# Fitting a nanobody to a DUF1318 domain-containing protein

A surface that mixes charged, polar and greasy side chains poses a chemical problem: a binder must cover the nonpolar parts without stranding polar groups away from water. The largely helical site on this DUF1318 domain-containing protein from Enterobacterales is such a surface.

Target sequence: MKKRVLWLMAIGGLFSSMAMALTLDEAKTQGRLGETLSGYVAPVKQDAQTLELVSRINNGRSEQYQQVAQANHITIDQVARMAGQKLVARAQPGEYVRGINGQWLKK

Starting nanobody (VHH): EVQLVESGGGLVQPGRSLTLSCAASGFTSSIYYSGWYRQAPGKQRELVAAIFDGSTDYADSVKGRFTISRDNAKNSIYLQMNSLRPEDTALYYCAAAEDDFVPLYWGQGTQVTVSS

Predicted starting complex, target first:
């Protein structure tokens, strides 16, 4: 039961099932967006398609982080940073991540 | 069942040190996230220090004074607190999570009081 909620959270995966997961994974592979330590993706490319995807993924993440924050009596920002640490650490070679200095790093 | 048990809290004078310990048991998979949170009276629970996959994160207010560490052989998480200040007074909670962060498990807390 609790593991099923994970797939909505961790990767934006299965967000519109396979199509959403592939779109986020493709965008990461193409260098269009990257994970940040804040727990939200940010655009590397500023085209409309990338910005729309970033907004959609982050809205879904925000809803999930809020639920976890309420259940644990901590702030949404604390939950998001926990997720961001994991997502940045697990970024694949060639993907972009952004740390505390605000600079993009290609893994 | 998962259990986190904190110890090491107490009453200390400003400028002194304490070490908090957290014994973890009952996890069925690897602990990815370990952390210490604190809650002062009238305030929200806040992150103090976290360790995840070999990396650490600290609240700005404790950087340079507090150190989190983990002993995987003892399944224990530690918080070394140096140069304690009155504003460090709080109930300190150990927290841990498996890979998915759901659920985030909590101990019952250990009180740290820094007062003259």
């Amino acid at each position: 039961m609790k593991k099923r909620v994970l797939w909505l959270m961790a990767i934006g995966g299965l967000f519109s099932s396979m199509a959403m997961a592939l779109t986020l994974d493709e965008a990461k592979t193409q260098g269009r967006l990257g994970e940040t330590l804040s727990g939200y993706v940010a655009p590397v490319k500023q085209d409309a398609q990338t910005l729309e995807l970033v907004s959609r993924i982050n809205n879904g993440r925000s809803e999930q982080y809020q639920q976890v924050a309420q259940a644990n009596h901590i702030t949404i920002d604390q939950v998001a940073r926990m997720a961001g640490q994991k997502l940045v650490a697990r970024a694949q070679p060639g993907e972009y991540v952004r740390g505390i200095n605000g600079q993009w790093l290609k893994k | 069942e998962v259990q986190l048990v904190e110890s090491g809290g107490g009453l200390v004078q400003p400028g002194r040190s304490l070490t908090l310990s957290c014994a973890a048991s009952g996890f069925t998979s690897s602990i990815y996230y370990s952390g210490w949170y604190r809650q002062a009276p009238g305030k929200q629970r806040e992150l103090v220090a976290a360790i995840f996959d070999g990396s650490t994160d600290y609240a700005d207010s404790v950087k340079g004074r507090f150190t989190i560490s983990r002993d995987n052989a003892k399944n224990s998480i530690y918080l070394q607190m140096n140069s304690l200040r009155p504003e460090d007074t709080a109930l300190y909670y150990c927290a841990a999570a498996e890979d998915d962060f759901v659920p985030l498990y909590w101990g019952q807390g250990t009180q740290v009081t820094v007062s003259s």

All structures and outcomes here come from computation, and no affinity is measured. Numbering is sequential along each chain. Every substitution is made in the binder, on the best design so far, called the incumbent.

## F52->A and V102->L

The pair F52->A and V102->L is predicted to be tolerated, with no clear gain, so the starting design stays. In CDR2, F52 rests against target Q85, which alanine only grazes. In CDR3, V102 brushes target V68, while leucine finds no lasting partner. The ring at 52 appears dispensable here.

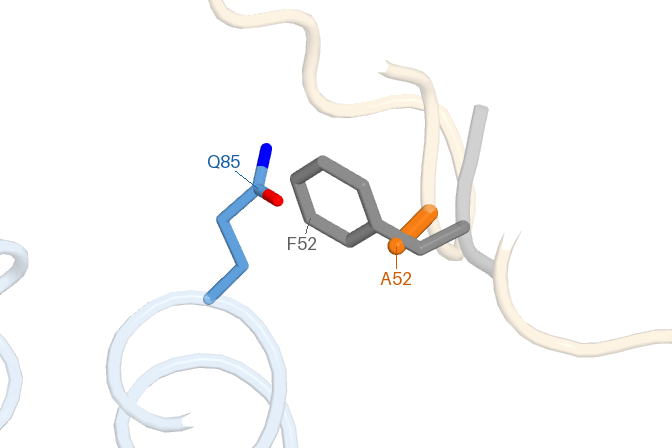
F52->A beside target Q85, with the old side chain gray, the new one orange and target residues blue. Each close-up shows one of several predicted models, with close polar atoms joined by dashes; the description keeps to bonds found in a majority of the models.

## Y33->F and D99->G

With Y33->F and D99->G, predicted affinity is lower. The incumbent's CDR1 Y33 lies against target M82, while CDR3 D99 makes a backbone hydrogen bond to target K86 and a salt bridge to target R90. The variant cannot be placed reliably. Losing the hydroxyl, losing the charge or loosening the loop with glycine could each contribute.

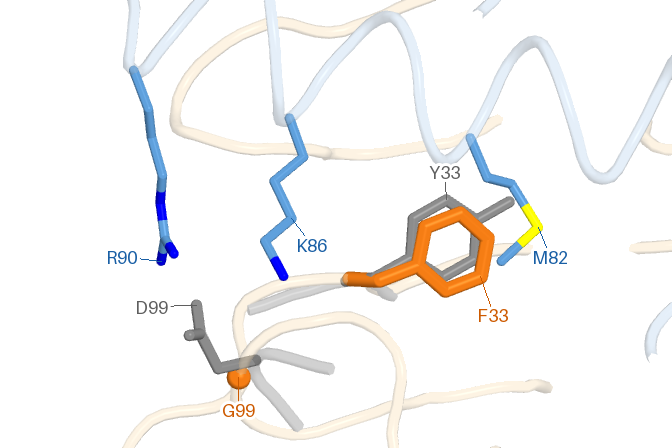
Y33->F and D99->G overlaid on the earlier pose, with target M82, K86 and R90.

## Y33->L and F101->Q

Combining Y33->L with F101->Q is predicted to weaken binding. Both original rings cover target M82, and F101 in CDR3 also lies against target K86. No dependable pose emerges, but a smaller side chain and a polar amide may offer the methionine a poorer nonpolar cover.

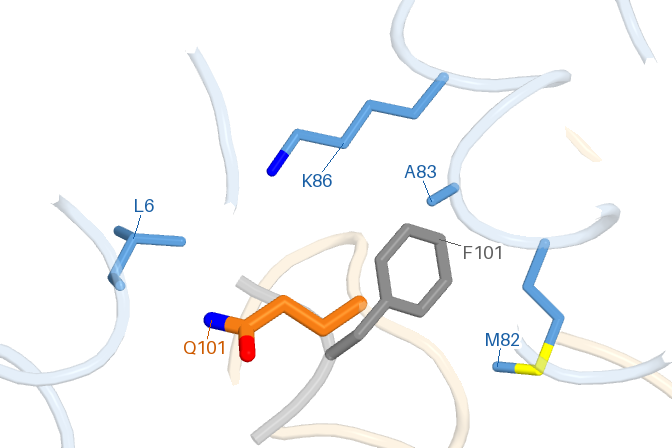
F101->Q superimposed on the earlier pose, among target L6, M82, A83 and K86.

## Y32->D, S34->M and P103->R

Predicted affinity rises with Y32->D, S34->M and P103->R, and this design becomes the incumbent. In CDR1, Y32 leans on target K86 and R90, whereas aspartate forms a salt bridge with that arginine. Binder positions 34 and 103 have no stable target contact before or after.

The pose also shifts, bringing framework L47 against target R81, and binder F52 against target K86 and A89. Charge pairing is a plausible source of the gain, but the other substitutions may help by reshaping the loops.

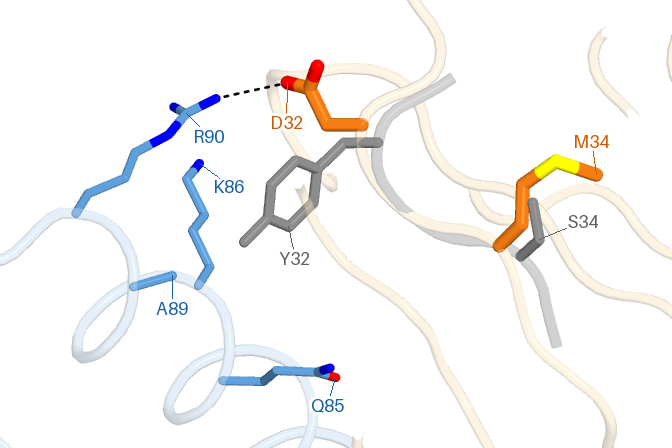
Y32->D and S34->M with target Q85, K86, A89 and R90.

## A50->L and D99->S

The design carrying A50->L and D99->S is predicted to bind far worse. In the incumbent, CDR2 A50 and CDR3 D99 make backbone hydrogen bonds to target Q85 and K86, respectively. The new arrangement is uncertain. Leucine may crowd a close approach, while serine removes an acid near a basic surface.

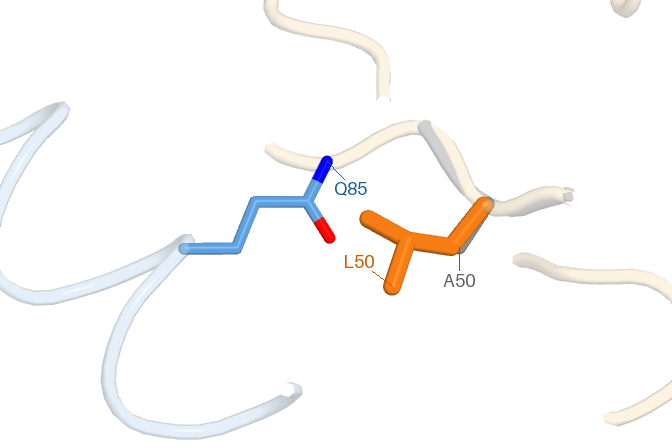
A50->L laid over the earlier pose, beside target Q85.

## S55->D and F101->I

Predicted affinity is essentially unchanged by S55->D and F101->I, and neither is kept. CDR2 position 55 retains its backbone hydrogen bond to target Q85. Isoleucine preserves the packing against target M82 and K86 and adds A83, while binder E98 gains a backbone hydrogen bond to target K86. Position 101 seems not to need an aromatic ring.

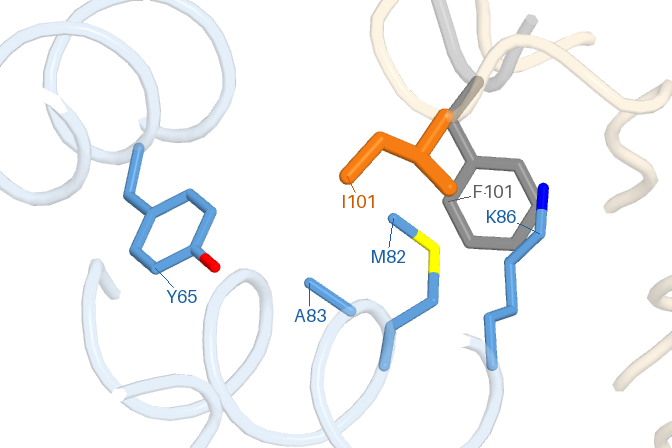
F101->I among target Y65, M82, A83 and K86.

## I51->E and F52->A

Together, I51->E and F52->A in CDR2 are predicted to be advantageous, and both carry forward. Position 51 only skims target Q85 in either form. Alanine at 52 keeps contact with target Q85 and K86 but gives up A89 and R90. Meanwhile, target K86 gains packing from binder Y33 and a backbone hydrogen bond with binder E98. Removing the ring may let the loops settle, or the added acid may suit the basic helix.

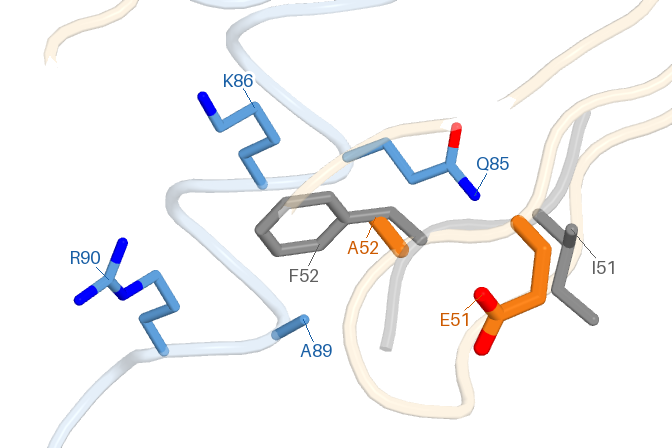
F52->A and I51->E with target Q85, K86, A89 and R90.

## A97->L and E98->D

Predicted affinity falls sharply with A97->L and E98->D in CDR3. The incumbent's A97 just reaches target K86, to which E98 makes a backbone hydrogen bond. With no trustworthy pose for the variant, the cause is unsettled, though extra bulk beside a shortened acid could distort the loop's base.

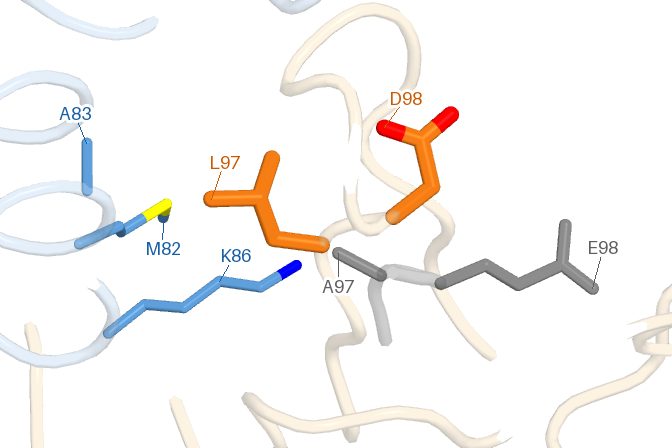
A97->L and E98->D near target M82, A83 and K86.

## A59->P and D99->E

The substitutions A59->P and D99->E are predicted to be severely damaging. CDR2 A59 only grazes target R81, while binder D99 pairs with target R90. The variant's placement is unresolved. Glutamate keeps the charge, so side-chain length may matter at 99, but proline's restriction of the backbone could equally explain the loss.

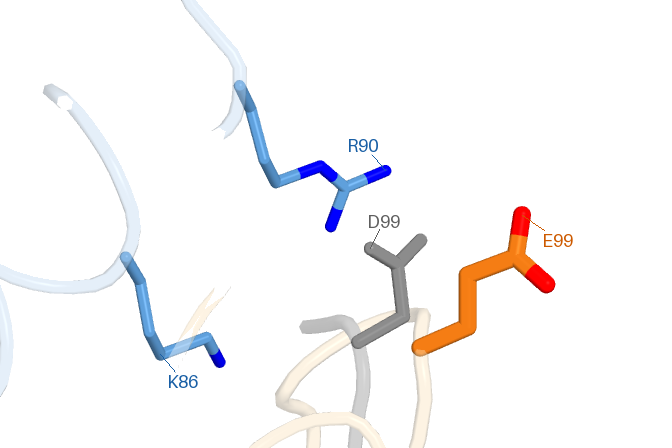
D99->E overlaid on the earlier pose, with target K86 and R90.

## A52->L and V102->L

Introducing A52->L and V102->L is predicted to strengthen binding, giving a new incumbent. Leucine at 52 meets target Q85 and K86, as alanine does. Binder position 102, previously without a steady partner, now rests on target Q64 and V68. Binder D32 adds a salt bridge to target K86, although binder A50 loses its backbone hydrogen bond to target Q85.

Broader nonpolar coverage may explain the gain. The same V102->L makes no steady contact in the earlier design, so its reach appears to depend on the surrounding sequence and pose.

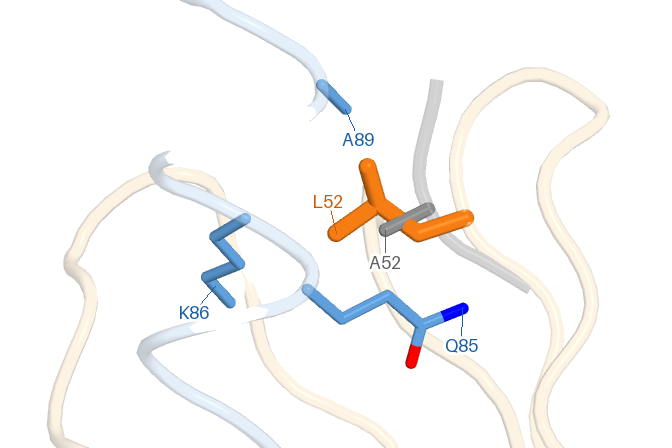
A52->L beside target Q85, K86 and A89.

## F101->W and L104->W

With F101->W and L104->W in CDR3, predicted affinity is much lower. Position 101 trades target W7 and K86 for Q64, Y65 and M82, keeping A83. Position 104 retains target N72 and M82 and adds V68 and I74. Binder D99 gains a backbone hydrogen bond to target K86, but binder L102 loses target V68. The large indoles may displace their neighbor, touching more residues while fitting less well.

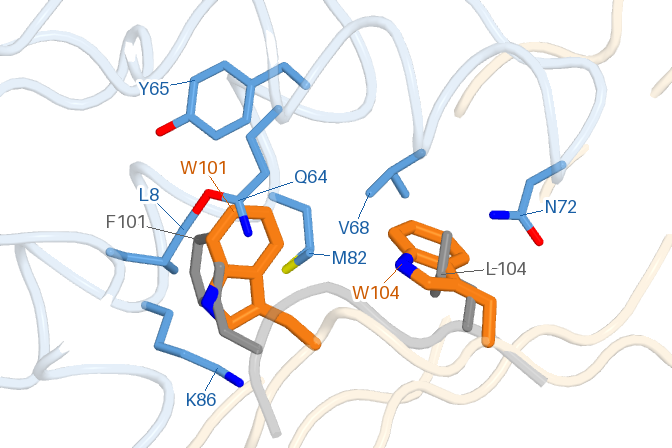
F101->W and L104->W among target Q64, Y65, V68, N72, M82 and K86.

## Y33->I and A50->Y

A steep fall in predicted affinity follows Y33->I and A50->Y. The incumbent's Y33 covers target M82 and K86, and its A50 lightly touches target Q85. No reliable pose is found. Branched isoleucine may replace a flat ring poorly, and position 50 may lack room for tyrosine, in line with the A50->L design.

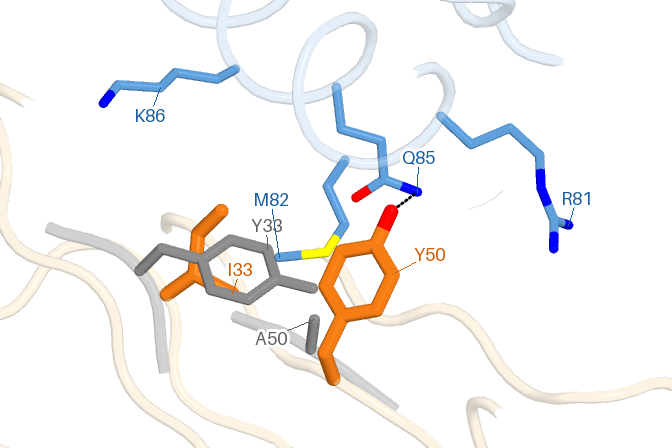
A50->Y and Y33->I with target R81, M82, Q85 and K86.

## D32->E and Y33->R

The CDR1 design with D32->E and Y33->R is predicted to bind worse. Aspartate bridges target K86 and R90, whereas glutamate pairs only with R90. Arginine keeps contact with target M82 and hydrogen-bonds to Q85, but no longer lies against K86. A backbone hydrogen bond to that lysine passes from binder E98 to D99, and binder L47 gains one to target Q78. These additions apparently fail to offset a lost salt bridge and a positive charge near a basic patch.

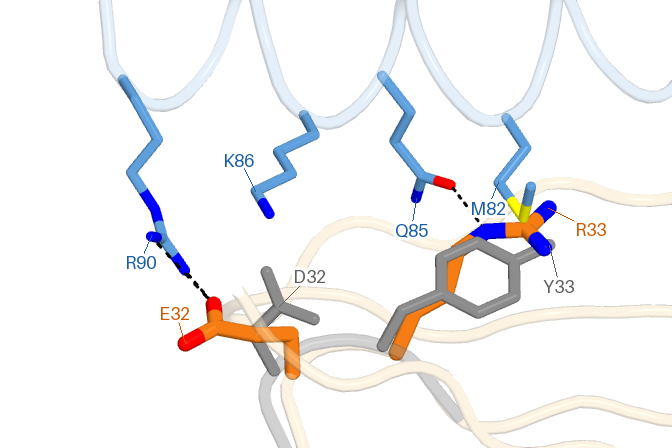
D32->E and Y33->R beside target M82, Q85, K86 and R90.

## Y33->W, D57->L and Y58->G

Predicted affinity falls heavily with Y33->W, D57->L and Y58->G. Tryptophan preserves packing on target M82 and K86 and adds a hydrogen bond to Q85. Target R81, however, loses its salt bridge and packing with CDR2 D57, its backbone hydrogen bond with CDR2 Y58, and its contact with framework L47. Releasing this arginine is the likelier cause, although tryptophan may share the blame.

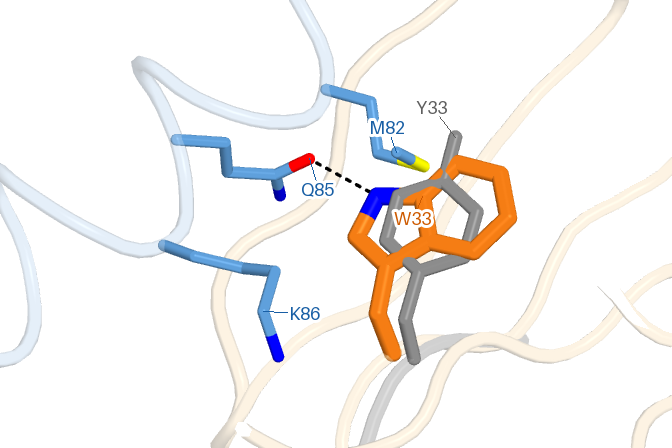
Y33->W with target M82, Q85 and K86.

## L52->M and T56->N

In CDR2, L52->M and T56->N are predicted to weaken binding greatly. Methionine keeps leucine's contacts with target Q85 and K86 and also reaches R90, while position 56 merely brushes target Q85 either way. The contacts do not explain this loss.

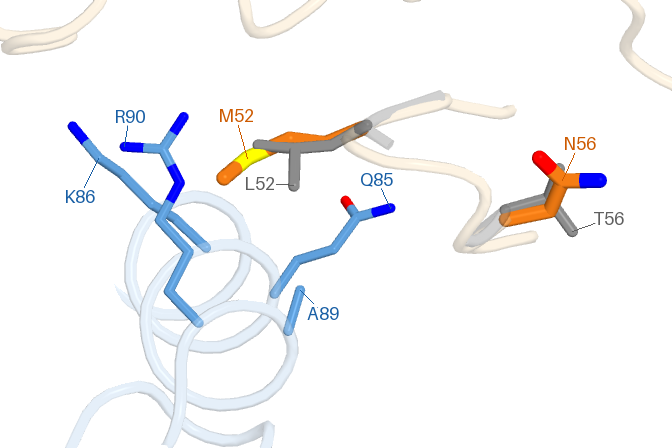
L52->M and T56->N near target Q85, K86, A89 and R90.

## A59->V and F101->V

Predicted affinity is higher with A59->V and F101->V, and this design takes over as incumbent. Position 59 remains at the fringe of target R81. Position 101 exchanges packing on target W7, A83 and K86 for a backbone hydrogen bond to K86. Binder D100 gains a backbone hydrogen bond to target W7, and binder L102 settles against target K86, while binder D32 loses its packing on target R90. The smaller residue at 101 may let CDR3 seat better, though its effect is not isolated.

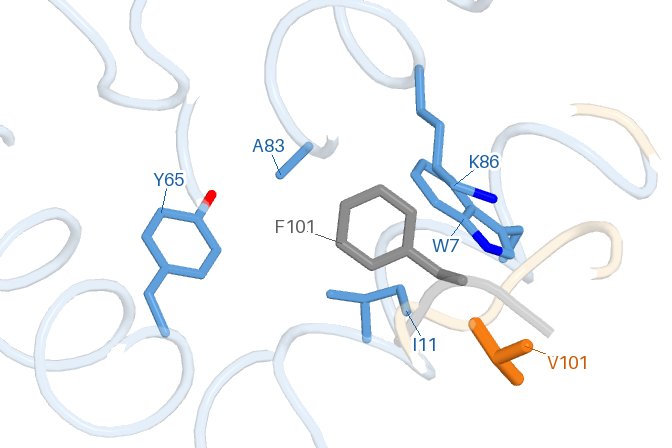
F101->V among target W7, I11, Y65, A83 and K86.

## L52->H, D57->N and V101->W

The combination of L52->H, D57->N and V101->W is predicted to be highly damaging. In the incumbent, L52 lies on target Q85 and K86, D57 pairs with target R81, and V101 makes a backbone hydrogen bond to target K86. The variant has no convincing pose. Polarity at 52, lost charge at 57 and bulk at 101 are all plausible causes.

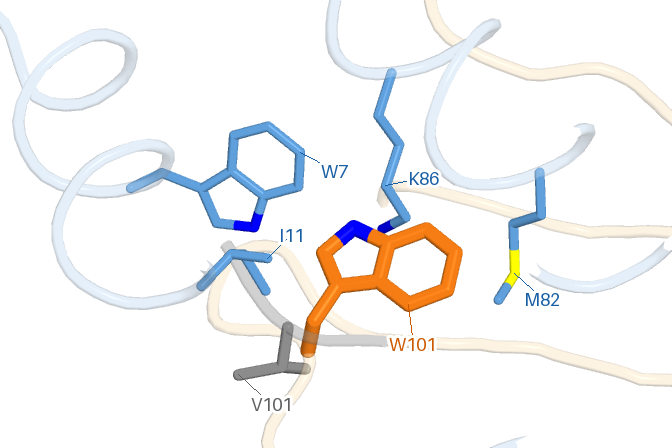
V101->W superimposed on the earlier pose, with target W7, I11, M82 and K86.

## L52->D and A97->W

With L52->D and A97->W, the nanobody is predicted to bind much worse. Binder L52 covers target Q85 and K86, and binder A97 just reaches target M82 and K86. The variant's geometry is uncertain, but aspartate may be costly to shield from water, and tryptophan may not fit in alanine's space.

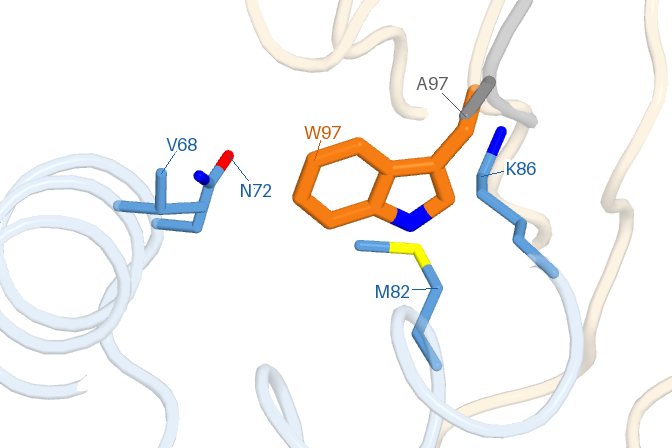
A97->W laid over the earlier pose, with target V68, N72, M82 and K86.

## The resulting design

The best design is the incumbent formed by A59->V and F101->V, and it is predicted to bind far better than the start. It also carries Y32->D, S34->M, I51->E, F52->L (by way of alanine), V102->L and P103->R, and its interface is modelled with confidence.

Final sequence: EVQLVESGGGLVQPGRSLTLSCAASGFTSSIDYMGWYRQAPGKQRELVAAELDGSTDYVDSVKGRFTISRDNAKNSIYLQMNSLRPEDTALYYCAAAEDDVLRLYWGQGTQVTVSS

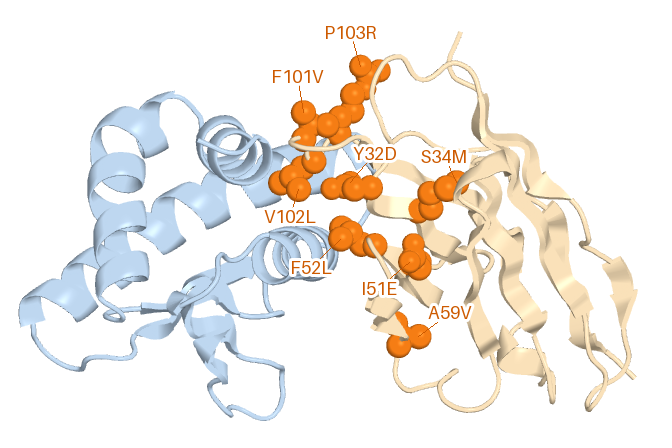
The whole final complex, with the target pale blue, the binder pale orange and side chains that differ from the start as orange spheres.

## What this target wants from a binder

The predictions favor acids facing the target's basic helix. Binder D32 pairs with target K86 and R90, binder D99 with target R90, and binder D57 with target R81. Every design replacing one of these aspartates has lower predicted affinity, even with glutamate, although other substitutions always accompany the change.

They also favor nonpolar cover around target M82, supplied by binder Y33, L102 and L104. That L102 additionally reaches target I11, Y65, V68, A83 and K86. Framework Y37, R45 and W106 lie against target I74, with W106 hydrogen-bonding to target N72. Backbone hydrogen bonds involving binder L47, S55, Y58, E98, D100 and V101 suggest that loop shape matters too. Modest aliphatic side chains suit binder positions 52 and 101, with leucine and valine in the best design.

The predictions disfavor designs that replace binder Y33, enlarge A50 or A97, put tryptophan at 101 or 104, or put methionine, histidine or aspartate at 52. Each warning rests on combined substitutions, so none proves an individual effect. Overall, the modelled preference is for short acids at the target's positive charges and compact nonpolar side chains that leave room for the loops to approach.